# Reading an antibody interface with a DUF1327 domain-containing protein

The target, a DUF1327 domain-containing protein or one domain of it: MAMEIEVGRITAYDNVNGQGILAEVAFKDYEKTQQNIIVDVLLPLDKGASLVEIEEKATEEAKRKLKELVSGF

The starting antibody Fv: VH: QVQLVQSGAEVKKPGASVKVSCKASGYTFLDYYINWMRQAPGQGLEWMGWIFPKYRVAKYADKFQGRVTFTLDTSISTAYMELSRLRSDDTAVYYCARETQFRYYFDYWGQGTLVTVSS VL: DVVMTQSPLSLPVTLGQPASISCRSSQSLLLYGTSNGLHWYLQKPGQSPQLLIYKVSNRASGVPDRFSGSGSGTDFTLKISRVEAEDVGVYYCMQGAVEPYTFGQGTKLEIK

Numbering is sequential along each chain and follows no antibody scheme. Binder residues are marked VH or VL, and unmarked residues belong to the target.

The site lies mostly on β-strands, where hydrophobic L22, I38 and L42 share a surface with basic R9 and acidic E24 and D40. A loop supplies N17, and a helix supplies K65. All structures and outcomes here come from computational prediction, not from an assay. Each variant is built on and compared with the reference, the best design so far.

## 1. VH Y33->G and VL Y101->H

VH Y33 rests against L22, and VL Y101 hydrogen-bonds to R9. What happens when they become glycine and histidine?

Predicted affinity is far lower, and no reliable pose emerges. Losing either tyrosine's contact could be responsible.

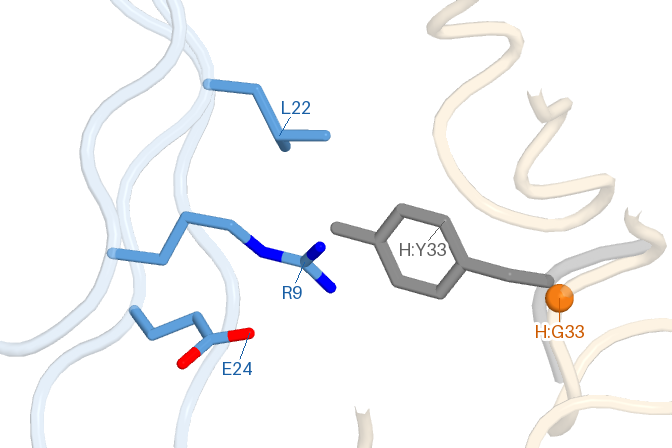
VH Y33->G is overlaid on the earlier pose, with the old residue gray, the new one orange and target R9, L22 and E24 blue. Here and below, any dashes link polar atoms that lie close in one sampled model; a bond that most other predictions lack is treated as absent in the text.

## 2. VH Y104->R

In CDR-H3, VH Y104 lies against R9. How does an arginine fare there?

The replacement is predicted to be beneficial and enters the reference. VH R104 forms a salt bridge with E24, while VH R103 loses its own. Pairing with the acid from this position apparently outweighs the nearby like charge of R9.

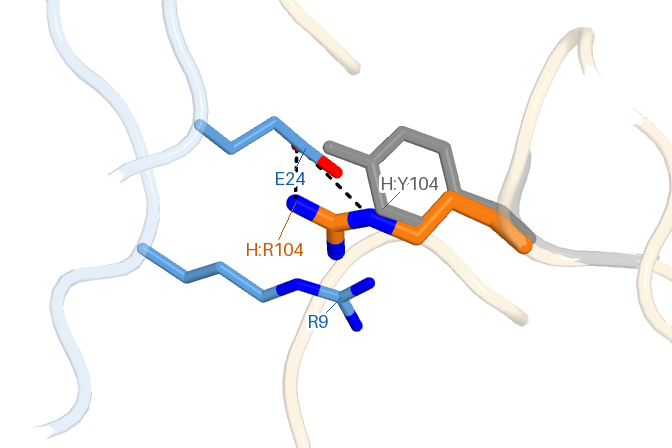
VH Y104->R is shown near target R9 and E24, with the old binder overlaid on the new pose.

## 3. VH A58->G and VH R104->I

VH A58 has no consistent contact in this reference, while VH R104 pairs with E24 beside R9. What do glycine and isoleucine do in their places?

This variant comes out behind in the prediction. The pose shifts, the VH G58 backbone bonds to N15, and VH I104 leans on R9. The missing salt bridge is a plausible cause, though glycine's flexibility may contribute.

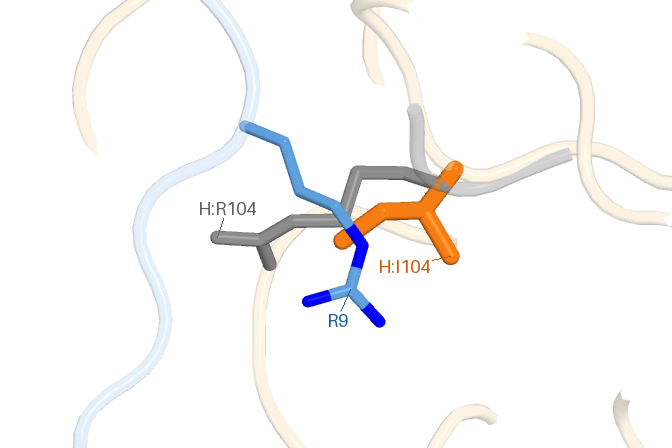
VH R104->I appears beside target R9, with the old binder overlaid on the new pose.

## 4. VH V57->R, VH R103->F and VL E99->Y

VH V57 touches Y13 and L22, VH R103 meets I38 and pairs with D40, and VL E99 pairs with R9. What follows from redistributing these charges?

Predicted affinity is much lower, with no dependable pose. Two salt-bridge partners disappear and a charge replaces a hydrophobic contact, so several causes are possible.

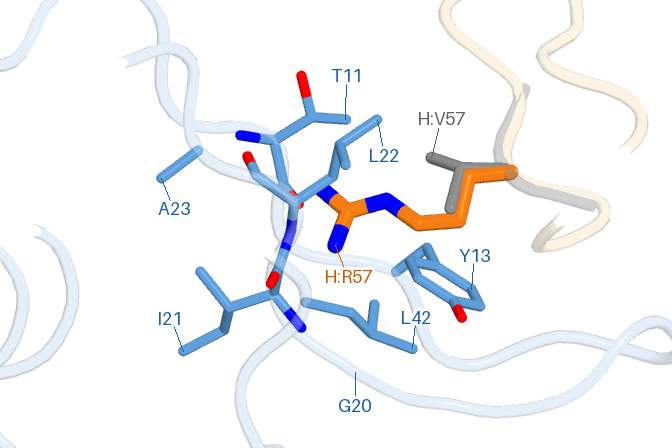
VH V57->R is overlaid on the earlier pose among target residues including T11, Y13, L22 and L42.

## 5. VL K55->Y

VL K55, in CDR-L2, makes no lasting contact with the target. How does tyrosine compare?

It is predicted to be deleterious. VL Y55 finds no steady partner either. Elsewhere, VL T34 gains a hydrogen bond to N36, and VH F52 loses contact with D40. These indirect changes do not clearly explain the result.

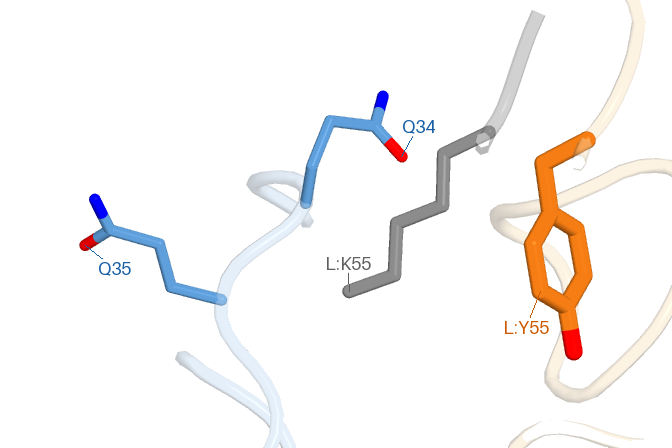
VL K55->Y is shown with target Q34 and Q35.

## 6. VH F52->Y, VH R56->G and VL Y32->H

VH F52 sits against L22 and D40, and VH R56 grazes Y13 and N17. VL Y32 covers E6, G8, E24, A26 and I38 and hydrogen-bonds to E24. What is the net effect of replacing all three?

Predicted affinity is higher, and all three replacements carry forward. VH Y52 keeps its packing and adds a hydrogen bond to D40, VH G56 only brushes N17, and VL H32 has no steady contact. VH Q101 now reaches I38 and D40, and VH F102 meets E6. Extra bonding around D40 may help, but this variant isolates no single cause.

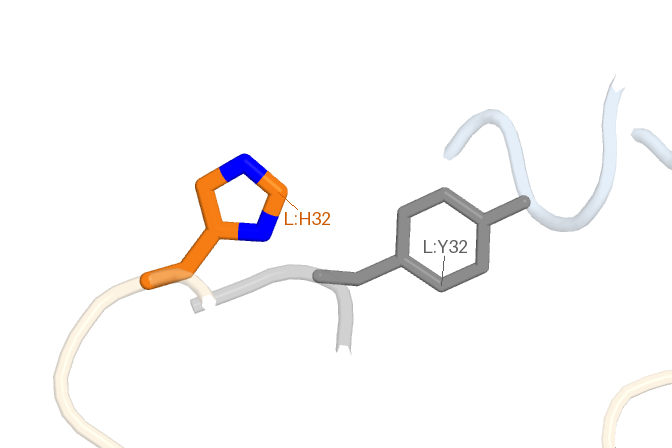
VL Y32->H is shown with the old binder overlaid on the new pose.

## 7. VH W50->D and VH R104->D

VH W50 lies across R9, T11 and L22, and VH R104 also contacts R9. How do two aspartates fare near this basic residue?

The variant falls far behind in the prediction and yields no trustworthy pose. Any attraction to R9 probably cannot repay the lost tryptophan surface, and VH D104 may also repel E24.

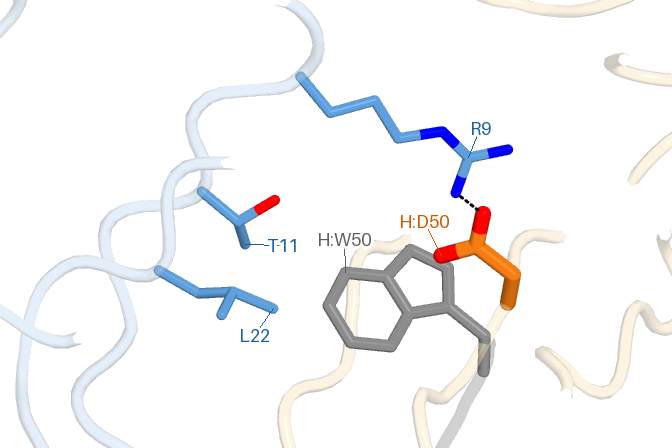
VH W50->D is shown with target R9, T11 and L22.

## 8. VH Y33->V, VH K54->N and VH F102->M

VH Y33 touches R9 and L22 and bonds to E24, while VH K54 pairs with D40. VH F102 spans E6 to G8, E24 to A26 and I38, with a backbone hydrogen bond to E24. What do valine, asparagine and methionine bring?

Together they lower predicted affinity. VH V33 scarcely reaches R9, and VH N54 and VH M102 hold no steady contacts. VH R103 picks up E24, but VH Q101 releases I38 and D40. The cost likely reflects several of these losses.

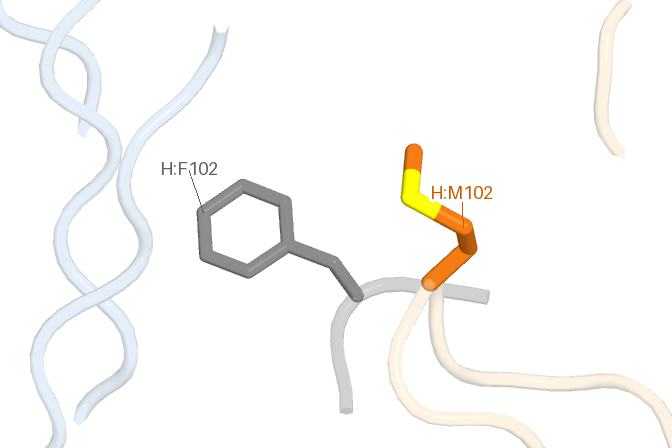
VH F102->M is shown with the old binder overlaid on the new pose.

## 9. VH Y52->R, VH G56->S and VH V57->W

In CDR-H2, VH Y52 contacts L22 and bonds to D40, VH G56 skims N17, and VH V57 meets Y13 and L22. How does the loop respond to arginine, serine and tryptophan?

The combination is predicted to be strongly deleterious, and the pose is uncertain. Arginine could in principle pair with D40, but its charge may suit L22 poorly, and tryptophan may crowd the valine's space.

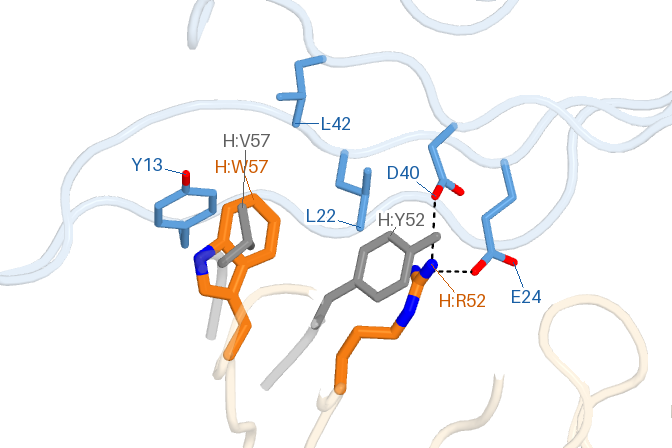
VH V57->W and VH Y52->R appear with target Y13, L22, E24, D40 and L42.

## 10. VH T100->G and VH F102->W

VH T100 has no regular target partner, while VH F102 covers E6 to G8, E24 to A26 and I38. What happens when one shrinks and the other grows?

The pair comes out ahead in the prediction and joins the reference. VH W102 touches the same residues and keeps the backbone bond to E24, while VH G100 stays out of contact. The larger ring may cover the patch more fully, or glycine may let the loop settle.

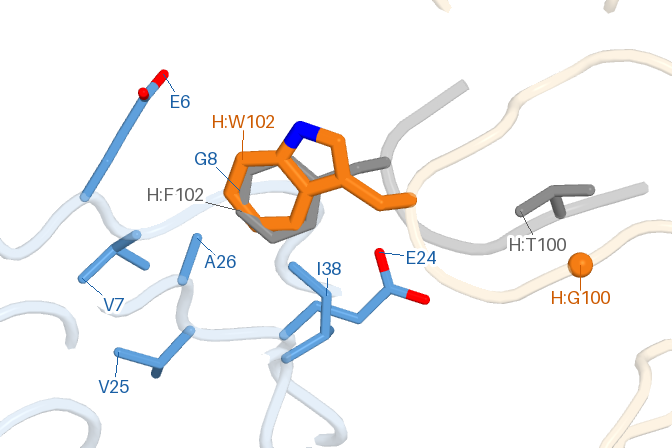
VH F102->W and VH T100->G appear with target E6 to G8, E24 to A26 and I38.

## 11. VH G56->H

VH G56 makes glancing contact with N17. What does adding a histidine side chain do?

The replacement is predicted to be neutral, and the reference keeps glycine. VH H56 also only grazes N17, suggesting that this position contributes little directly.

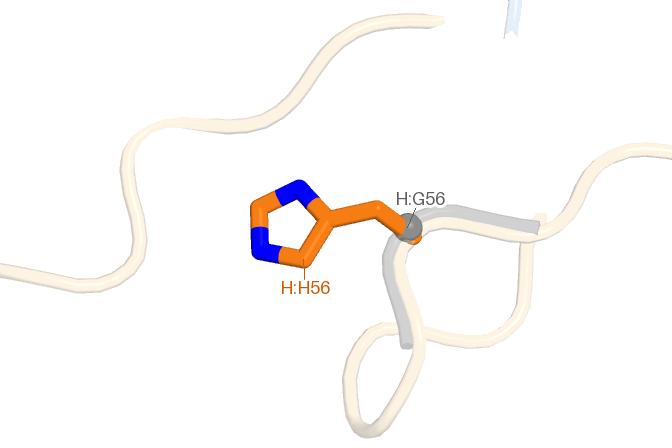
VH G56->H is shown in close-up.

## 12. VH Y33->D, VH Y55->H and VH R104->Y

VH Y33 and VH R104 both engage R9 and E24, and the former also touches L22. VH Y55 lies on L22, D40 and L42, hydrogen-bonding to D40 and K65. Where do these replacements leave the design?

They leave it far behind in the prediction, without a credible pose. Packing on L22 and bonding to both acids probably suffer together.

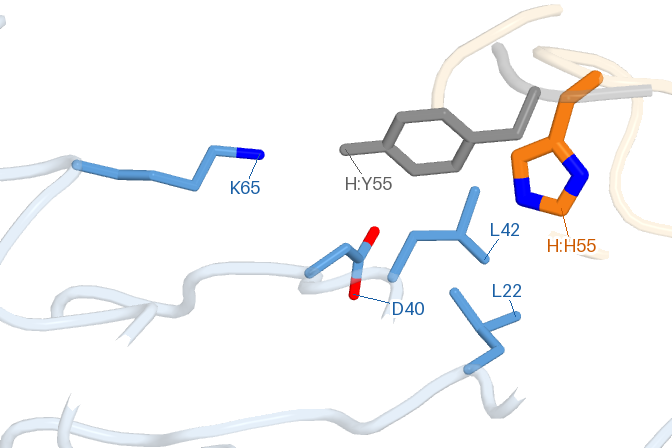
VH Y55->H is shown with target L22, D40, L42 and K65.

## 13. VH Y52->F

VH Y52 rests on L22 and D40 and hydrogen-bonds to the latter. What is the effect of removing only its hydroxyl?

Predicted affinity is lower. VH F52 keeps the packing but loses the bond. VH Q101 also lets go of I38 and D40, and VH Y33 loses its bond to E24, although VH W102 and VH R103 gain contacts. This single replacement supports a role for the hydroxyl, perhaps in organizing the neighboring polar contacts.

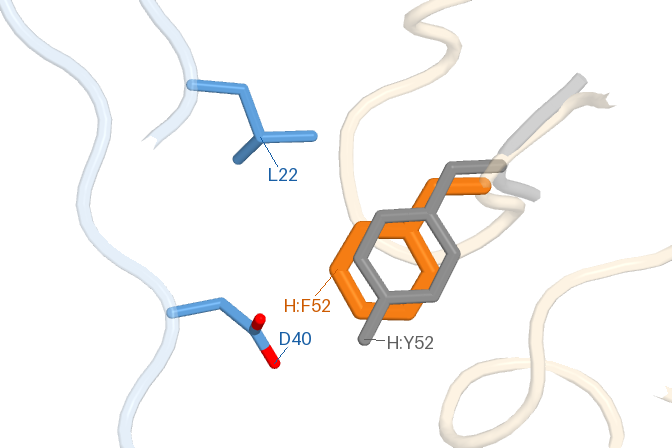
VH Y52->F is shown with target L22 and D40.

## 14. VH Y33->P, VH W102->F and VH R104->Y

VH Y33 contacts R9, L22 and E24, VH W102 covers the patch around G8 and A26, and VH R104 pairs with E24. How does a proline combine with two returns to starting residues?

The predicted effect is strongly deleterious. In a shifted pose, VH P33 hardly meets R9 and VH F102 moves to N36. VH Y104 bonds to E24 and the R9 backbone, but CDR-H2 loses contacts with L22, D40 and K65. The new bonds apparently cannot offset the wider disruption.

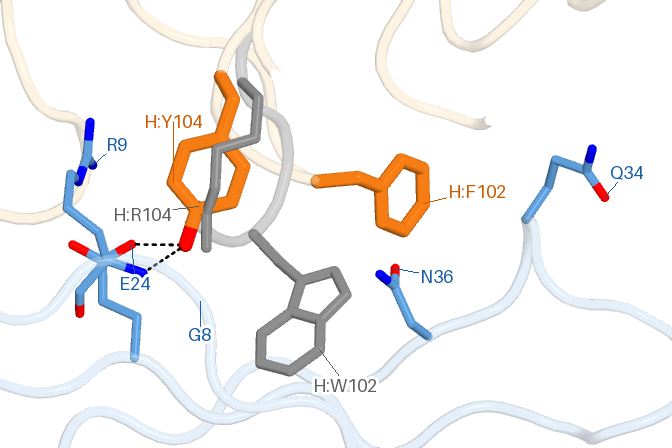
VH W102->F and VH R104->Y appear near target G8, R9, E24, Q34 and N36, with the old binder overlaid on the new pose.

## 15. VH W50->D

VH W50 still spans R9, T11 and L22. What does aspartate do as the only replacement?

Predicted affinity is far lower. VH D50 does form a salt bridge with R9, but the pose moves, breaking the bonds from VH Y33 to E24 and from VH Y55 to K65. The broad ring probably seats the binder in a way that a small complementary charge cannot.

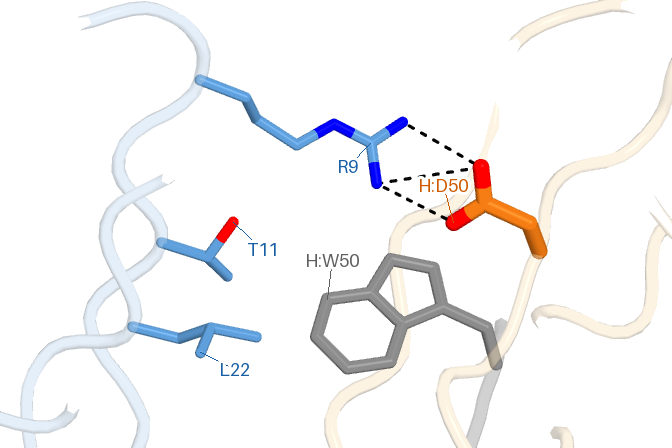
VH W50->D appears beside target R9, T11 and L22.

## 16. VH Q101->N

VH Q101 touches I38 and hydrogen-bonds to D40. How does a shorter amide compare?

Predicted affinity is about unchanged, so glutamine stays. VH N101 rests on E24 instead of I38 but still bonds to D40, which may explain the tolerance.

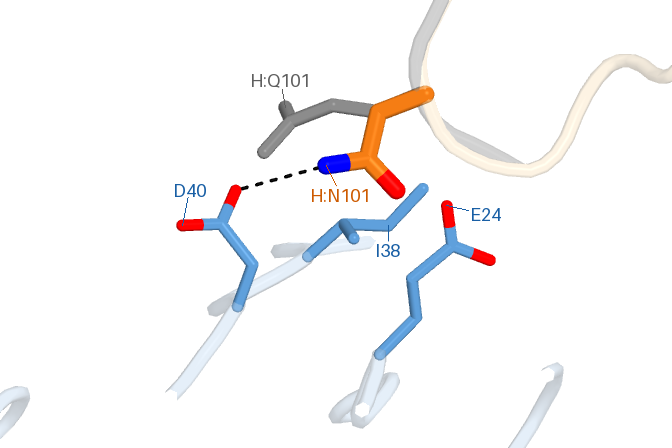
VH Q101->N is shown with target E24, I38 and D40.

## 17. VH K54->R, VH Y55->F and VH Q101->Y

All three old residues engage D40, VH K54 by a salt bridge and the others by hydrogen bonds. VH Y55 also bonds to K65. What comes of changing them together?

The prediction puts this variant behind. VH R54 preserves the salt bridge, while VH F55 and VH Y101 keep the packing without the hydrogen bonds. VH W102 also loses its V7 contact and its bond to E24. The missing polar contacts are a likely cause.

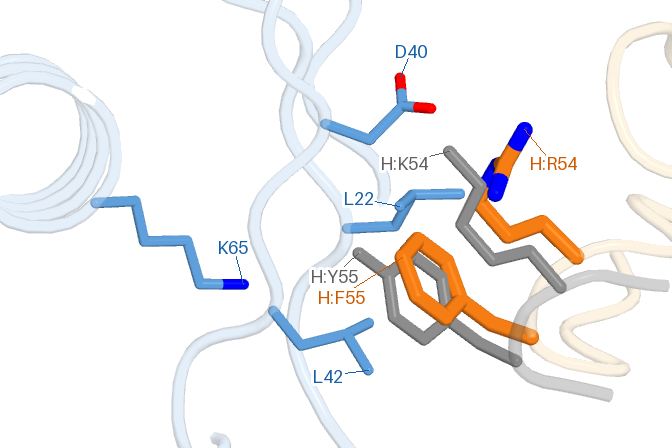
VH Y55->F and VH K54->R appear with target L22, D40, L42 and K65.

## 18. VH I51->S, VH Y55->F and VH E99->D

VH I51 lightly touches N17, VH Y55 bonds to D40 and K65, and VH E99 pairs with R9. What happens when each is trimmed?

Predicted affinity is much lower. VH D99 keeps the salt bridge, VH F55 packs without hydrogen bonds, and VH S51 has no steady contact. VH V57 also leaves L22. The lost hydroxyl may matter, and serine may support CDR-H2 less well, but their effects are not separated.

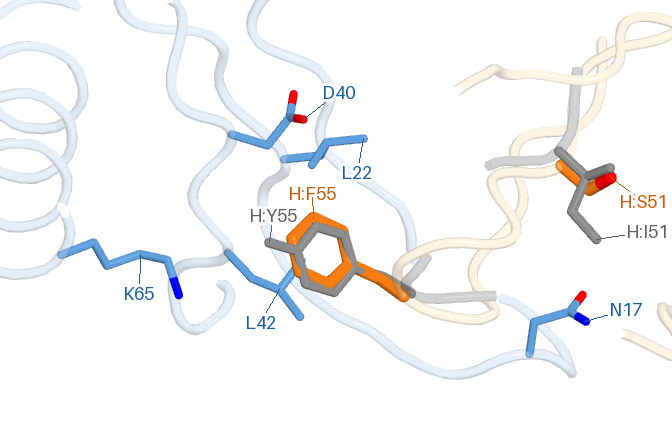
VH Y55->F and VH I51->S appear with target N17, L22, D40, L42 and K65.

## What this target wants from a binder

The best design is variant 10, with a confidently modelled interface and far higher predicted affinity than the start. It carries VH F52->Y, VH R56->G, VH T100->G, VH F102->W, VH Y104->R and VL Y32->H.

Its sequence: VH: QVQLVQSGAEVKKPGASVKVSCKASGYTFLDYYINWMRQAPGQGLEWMGWIYPKYGVAKYADKFQGRVTFTLDTSISTAYMELSRLRSDDTAVYYCAREGQWRRYFDYWGQGTLVTVSS VL: DVVMTQSPLSLPVTLGQPASISCRSSQSLLLHGTSNGLHWYLQKPGQSPQLLIYKVSNRASGVPDRFSGSGSGTDFTLKISRVEAEDVGVYYCMQGAVEPYTFGQGTKLEIK

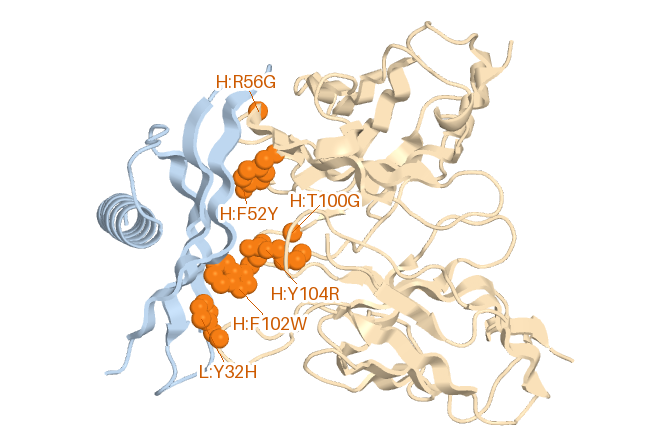
The whole final complex shows the target in pale blue, the binder in pale orange and side chains that differ from the start as orange spheres.

The predictions favor surrounding L22 with aromatic rings at VH Y33, VH W50, VH Y52 and VH Y55, alongside compact VH V57. Around D40 they favor hydrogen-bond donors: the hydroxyls of VH Y52 and VH Y55, either amide at VH 101, and basic VH K54. Arginine at VH 104 pairs with E24, while VH E99, VL E99 and VL Y101 meet R9. A large ring at VH 102, best modelled alongside VH G100, covers the patch around G8 and A26. VH A58, VH Y60 and the VH F70 backbone hold the stretch from N15 to N17.

Single replacements give the clearest support to VH W50, VH Y52 and VH R104; the other preferences rest largely on combined replacements or modelled contacts. The predictions argue against trading aromatic packing for charge, stripping hydroxyls that face D40 and, less certainly, shrinking VH Y33 or enlarging VH V57.